Researcher: The target is a DUF2292 domain-containing protein from Pectinatus: MVNGKNAAALSKINSSAMKIIKKLLREVFHGEITLIVQNSCLIQVERNEKIRLADIAKYDQYAAKAALIDYAPVCRKIQQEFSDLEYGNIVVIIKSGRVVQVERTEKHRFQGFTGMDGEGI

The starting binder is a nanobody, numbered sequentially along its chain: EVQLVESGGGQVETGGSLRLSCQASGSTFSSYPMAWFRQRPGKEREFVATINSSGSKTTYGSSVKGRFTISRDNAKSTVYLQMNSLKPEDTAVYYCYAFNYLGESWGQGTQVTVSS

Predicted structure:
Amino acid sequence: MVNGKNAAALSKINSSAMKIIKKLLREVFHGEITLIVQNSCLIQVERNEKIRLADIAKYDQYAAKAALIDYAPVCRKIQQEFSDLEYGNIVVIIKSGRVVQVERTEKHRFQGFTGMDGEGI
Amino acid sequence: EVQLVESGGGQVETGGSLRLSCQASGSTFSSYPMAWFRQRPGKEREFVATINSSGSKTTYGSSVKGRFTISRDNAKSTVYLQMNSLKPEDTAVYYCYAFNYLGESWGQGTQVTVSS
């Protein structure tokens, strides 16, 4: 948890979006799944996949194996990284069907003297 | 990391039975789906059977369905392959295989020879 100050403000990824994320975890053999977060909402899921032509015959075997994997630990990590993220990305990196990393990038809006549109204190 | 050691291979006559065992070492065996693969002489490794982490779902290759049964005992960290009605075409090295979202592991293999 990057910031424990406001546990009551923790957000959840809805079940429909989580189903999409699980589907992509089962389908991506080499690549990244990027979750785009704005205003504490998951607004976009991107898929960046490398398909090696030497491996193309193996994708059915991979899909069959992936259907049996329990992705609950990965989904819990994704939910944990999402729960207090207002703006930014969560990137799941997958190599040879293995989830090797879950990265989080936070964006912070610059505030203060650039608020010339009459922003109060 | 999961380490896998197969046992129970050997020579058997056509129509006979064997039971293969695969002992896993390392934590979290119960979180791994498991499978058996085999490599027949001169052929590539092929799928035989798989079982999910709880043991509630199994799938079989078409050439072994109805003759082979995969099972697991999570308390003993062991997966089994019961092979019945064996045929000479079942002669192969049988490999235990574990996989999850973190990767995969293969056993060293155990030889099964089915004589005419």

Modeller: All structures and binding outcomes here are computational predictions, not measurements.

Researcher: The binder's P33, in CDR1, rests against target L68. What does P33A do?

Modeller: Predicted affinity is higher, making this candidate the running best. Alanine only grazes L68, while binder Y101 gains contact with target V99. Removing the rigid proline may let the binder settle differently.

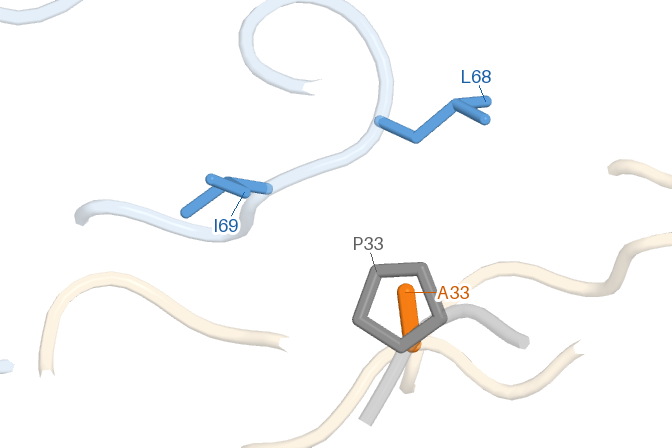
P33A near target L68 and I69, with the old side chain gray, the new one orange and target residues blue. Dashes in these pictures mark polar contacts in a single prediction; the text counts only contacts that most of the models share.

Researcher: In CDR3, F99 lies against target K65, L68 and I69, while L102 brushes target R98 and V99. What about F99Y with L102R?

Modeller: The pair scores below the running best and is dropped. Tyrosine keeps K65 and I69 but loses L68, a possible cost, while arginine remains peripheral.

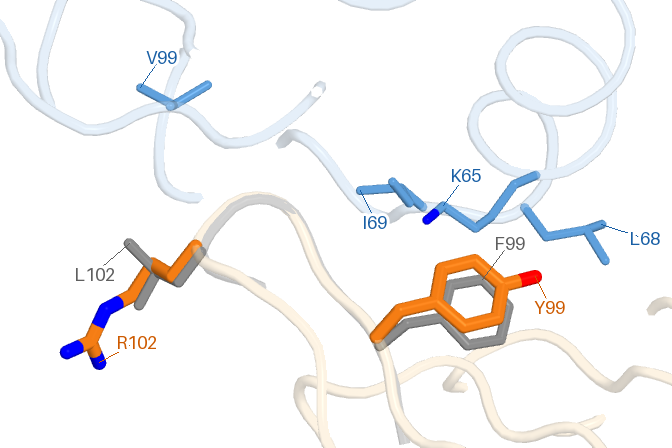
F99Y and L102R with target K65, L68, I69 and V99.

Researcher: And F99Y alone, changing only the ring against target K65, L68 and I69?

Modeller: It comes out far behind in the prediction. L68 contact is again lost, and the added hydroxyl may fit poorly in these surroundings. L102R apparently softens the penalty in the paired candidate.

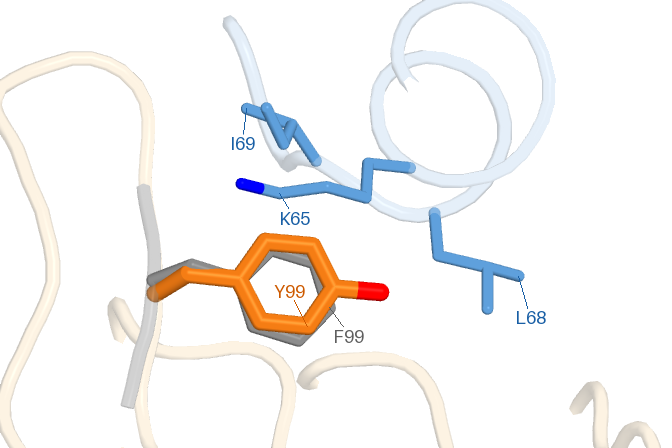
F99Y beside target K65, L68 and I69.

Researcher: T50, in CDR2, contacts target L68. How does T50I fare?

Modeller: Predicted affinity is about the same, so threonine stays. Isoleucine also meets L68, with no evident benefit from its greater hydrophobicity.

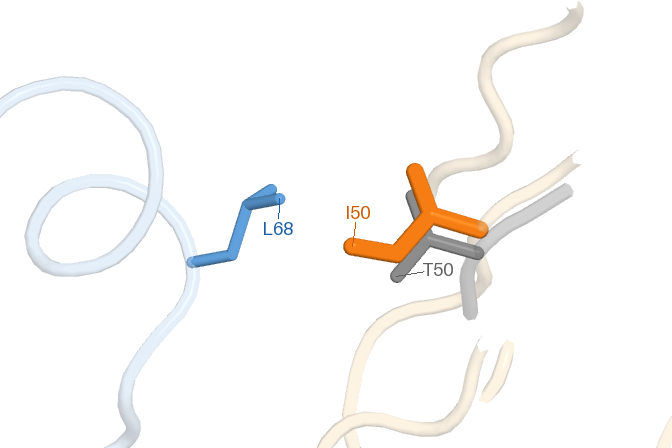
T50I beside target L68.

Researcher: Also in CDR2, N52 grazes target L68. What happens with N52P?

Modeller: The calculation disfavors it. Proline makes no lasting target contact, and binder T50 loses L68. Proline's constrained backbone may distort the loop.

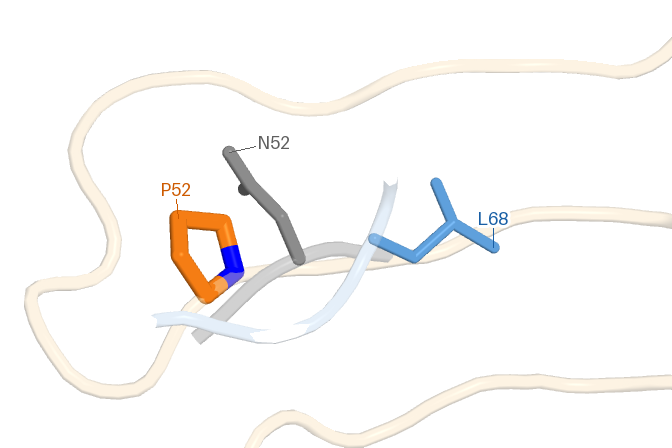
N52P near target L68.

Researcher: In CDR3, Y97 hydrogen-bonds to target K65, and F99 touches target K65, L68 and I69. What about Y97D with F99Y?

Modeller: This candidate comes out ahead in the prediction, and both replacements join P33A in the running best. D97 forms a salt bridge with K65, while Y99 hydrogen-bonds to that lysine's backbone and lies against K65 and I69. Binder F37, F47 and N52 gain contacts with target K65, A64 and L68, respectively. Since F99Y alone scores poorly, Y97D appears decisive: a small acid complements the lysine's charge and may allow a closer approach.

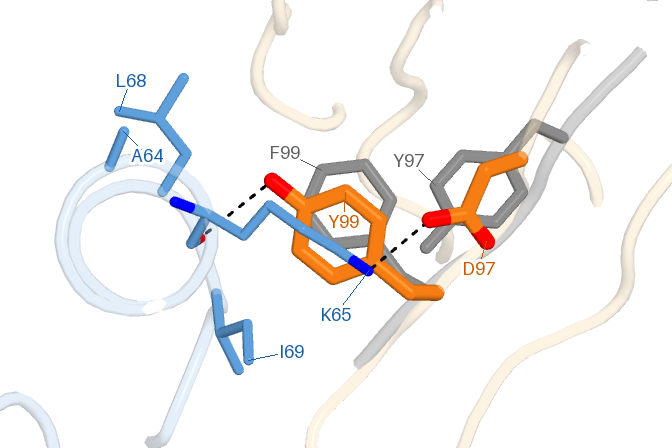
Y97D and F99Y with target A64, K65, L68 and I69.

Researcher: Binder K57 leans on target L68, and binder Y99 contacts target K65 and I69. How do K57E and Y99D fare together?

Modeller: Predicted affinity is far lower, and neither is kept. No reliable bound arrangement emerges. Losing the aromatic ring could matter, but so could the charge reversal.

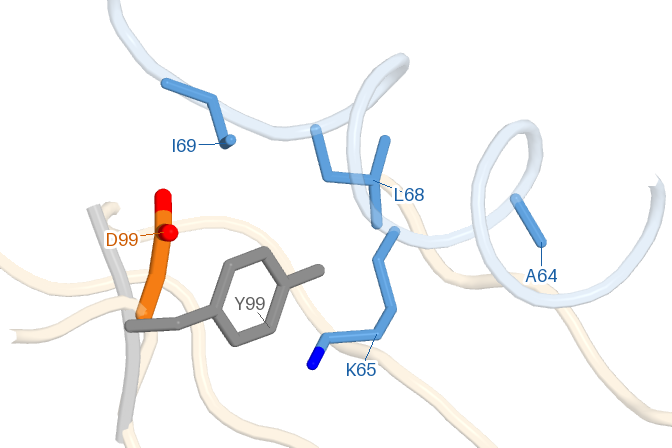
Y99D, laid onto the earlier design's pose, near target A64, K65, L68 and I69.

Researcher: In CDR3, Y101 touches target Y71, P73, V74 and V99, with a backbone-to-backbone hydrogen bond to V99. Binder G103 skims target R98. What about Y101I with G103E?

Modeller: They score about level with the running best, which stays. Isoleucine exchanges P73 for target I69 and keeps the other contacts, including the backbone bond. Glutamate scarcely reaches R98. Isoleucine may suit this hydrophobic patch, though the replacements could offset each other.

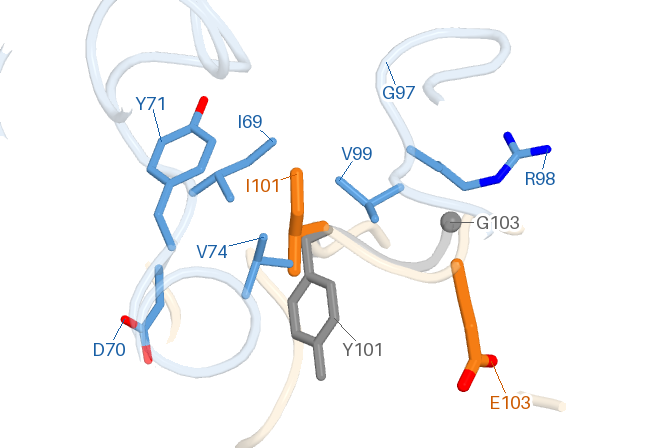
Y101I and G103E with target I69, Y71, V74, R98 and V99.

Researcher: What if Y101S replaces that ring against target Y71, P73, V74 and V99?

Modeller: It is far inferior by the score. Serine keeps the backbone bond and hydrogen-bonds to target D70's backbone, while binder L102 gains target V74. However, packing against P73 and V99 disappears. A small polar group probably covers this patch poorly.

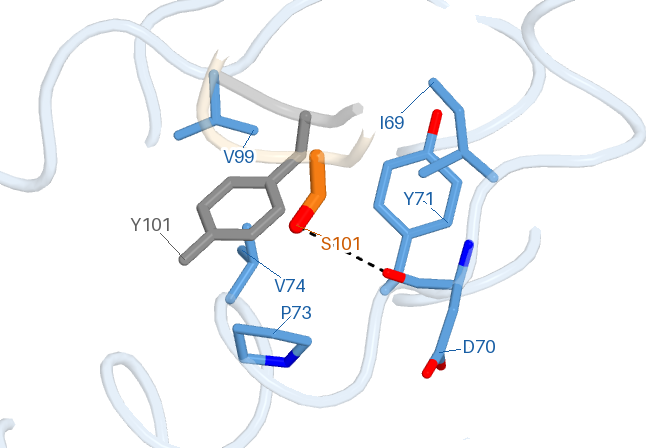
Y101S with target D70, Y71, P73, V74 and V99.

Researcher: N100, in CDR3, lightly touches target I69. What does N100D do?

Modeller: The prediction hardly moves, and the running best stands. Aspartate likewise only brushes I69, with no evident partner for its charge.

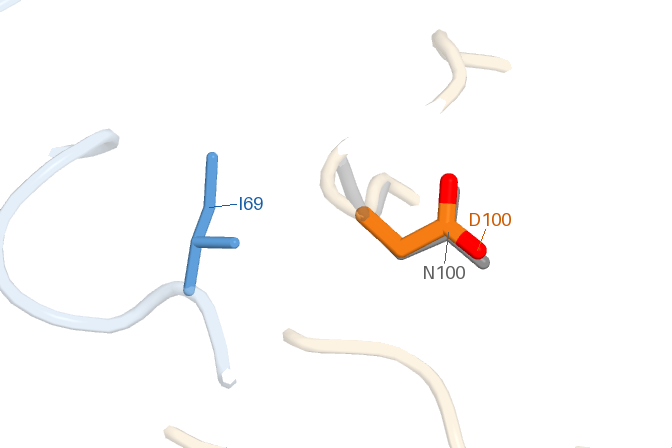
N100D near target I69.

Researcher: E104, in CDR3, forms a salt bridge with target K65. How does E104Y compare?

Modeller: The calculation strongly disfavors it. Tyrosine makes only glancing contact with target K65, S96 and R98. Losing the charge pair is the likely cost.

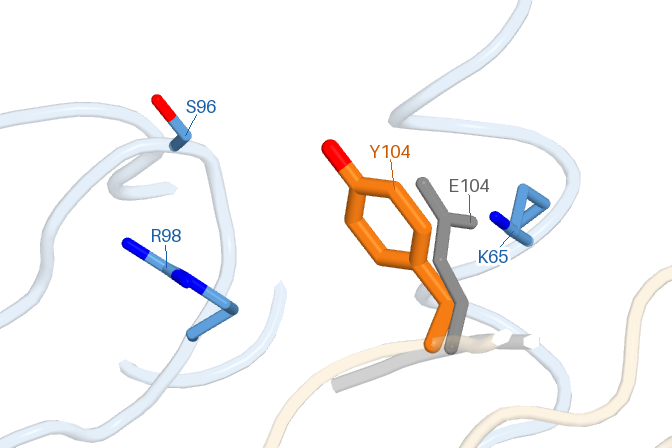
E104Y with target K65, S96 and R98.

Researcher: Binder K57 rests on target L68, and binder G103 grazes target R98. What about K57N with G103S?

Modeller: Predicted affinity is essentially unchanged, so neither is carried forward. Both contacts persist, although binder Y101 loses its packing against target V99. Position 57 seems not to require a positive charge.

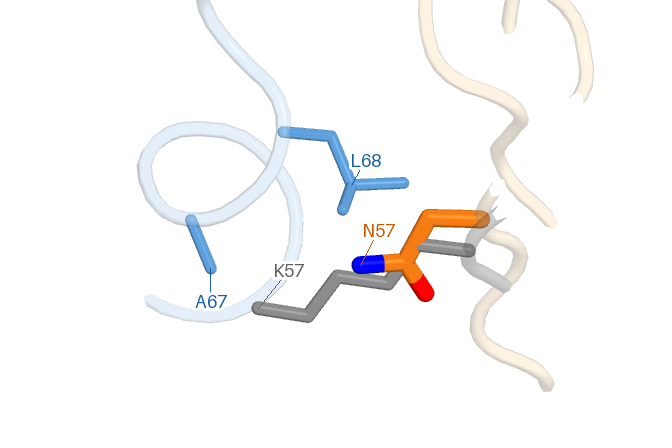
K57N beside target A67 and L68.

Researcher: Returning to binder Y101, against target Y71, P73, V74 and V99, what does Y101Q do?

Modeller: It scores far below the running best. Glutamine loses V99 packing but retains the other contacts and the backbone bond, and binder E104 gains target R98. A polar amide is probably a poor match for this largely nonpolar surface.

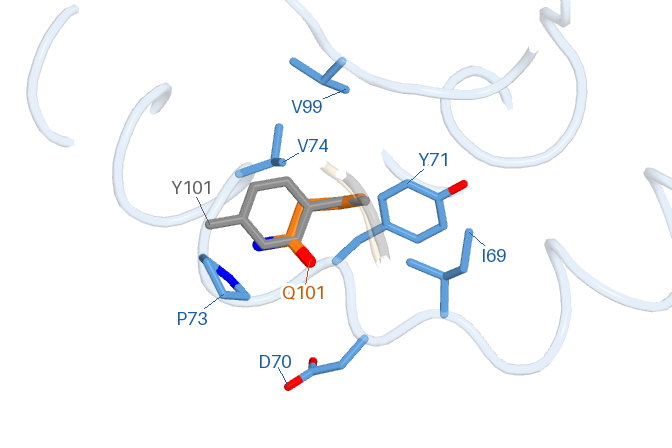
Y101Q with target Y71, P73, V74 and V99.

Researcher: T59, in CDR2, skims target A64 and L68, while binder Y99 meets target K65 and I69. What about T59M with Y99D?

Modeller: The pair falls far behind in the prediction, with no dependable placement on the target. Both candidates containing Y99D behave this way, which implicates it, though neither isolates it.

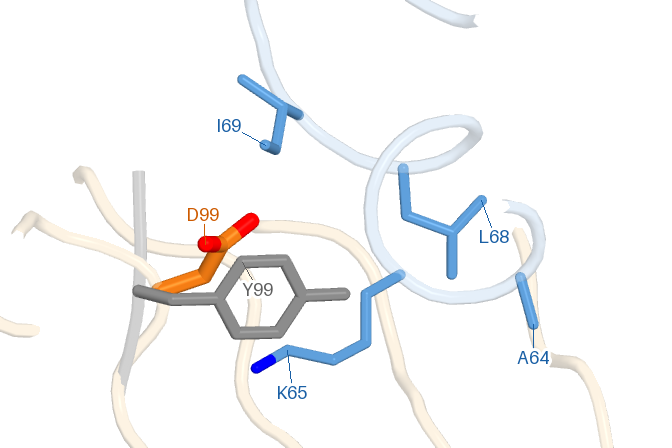
Y99D, superimposed on the earlier design's pose, with target A64, K65, L68 and I69.

Researcher: Binder N100 brushes target I69, and binder L102 brushes target R98 and V99. How does N100D with L102R fare?

Modeller: The calculation favors it, and both enter the running best. D100 still only grazes I69, and R102 just skims R98, so the contacts do not explain the gain. Since N100D alone is neutral, L102R seems to matter, perhaps in cooperation with it.

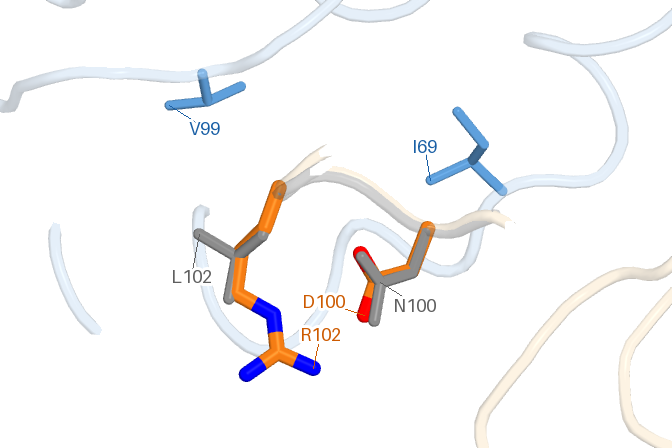
N100D and L102R near target I69 and V99.

Researcher: Binder Y101 still covers target Y71, P73, V74 and V99. What happens with Y101L?

Modeller: Predicted affinity is much lower, so tyrosine stays. Leucine touches target I69, Y71 and V74 but loses P73 and V99, including the backbone bond. The isoleucine candidate keeps that bond, suggesting that shape matters alongside hydrophobicity.

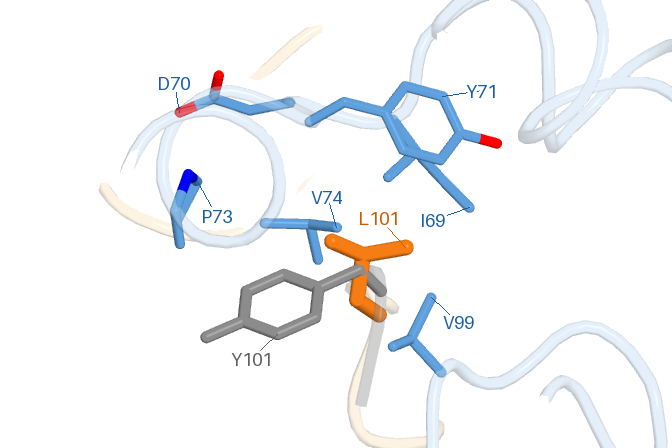
Y101L with target I69, Y71, P73, V74 and V99.

Researcher: In CDR2, T50 sits against target L68 and I51 scarcely reaches it. What about T50M with I51F?

Modeller: This candidate scores far below the running best. Both positions touch L68 much as before, but binder F47 loses target A64, and binder Y99 loses its bond to target K65's backbone. Added bulk from either replacement may displace these neighbours.

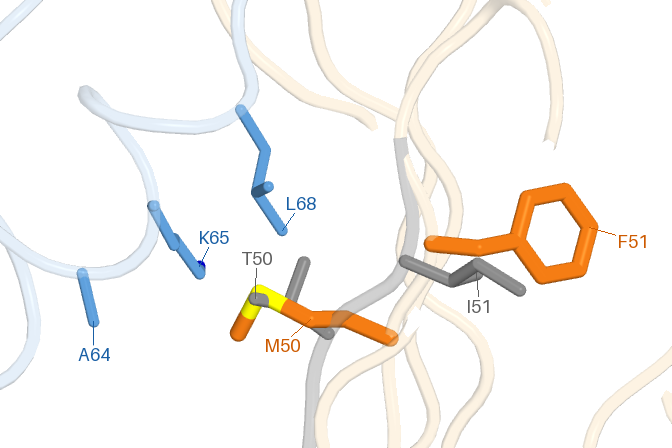
T50M and I51F with target A64, K65 and L68.

Researcher: Which design is best overall?

Modeller: The one carrying P33A, Y97D, F99Y, N100D and L102R, which scores far above the start and has a confidently predicted interface: EVQLVESGGGQVETGGSLRLSCQASGSTFSSYAMAWFRQRPGKEREFVATINSSGSKTTYGSSVKGRFTISRDNAKSTVYLQMNSLKPEDTAVYYCDAYDYRGESWGQGTQVTVSS

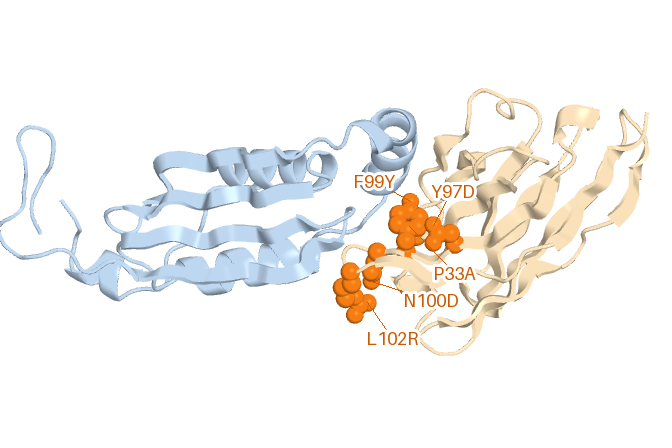
The final complex, with the target pale blue, the binder pale orange and side chains differing from the start as orange spheres.

Researcher: What does this target want from a binder?

Modeller: The predictions favor acidic side chains at binder positions 97 and 104, paired with target K65. Tyrosine at 99 is favored alongside D97, where it bonds to K65's backbone and meets target I69. Binder position 101 suits a large hydrophobic side chain that covers target Y71, V74 and V99 while preserving the backbone bond to V99. Tyrosine serves, as does isoleucine when accompanied by G103E.

Framework F37 and F47 add contact with target Q61, K65 and A64, and binder T50, N52 and K57 gather around target L68. Alanine at binder position 33 and the D100–R102 pair are also favored, despite little direct contact.

In the binder, the calculations disfavor serine, glutamine or leucine at 101, tyrosine at 104, proline at 52, combined bulk at 50 and 51, F99Y without Y97D, and the combinations placing aspartate at 99.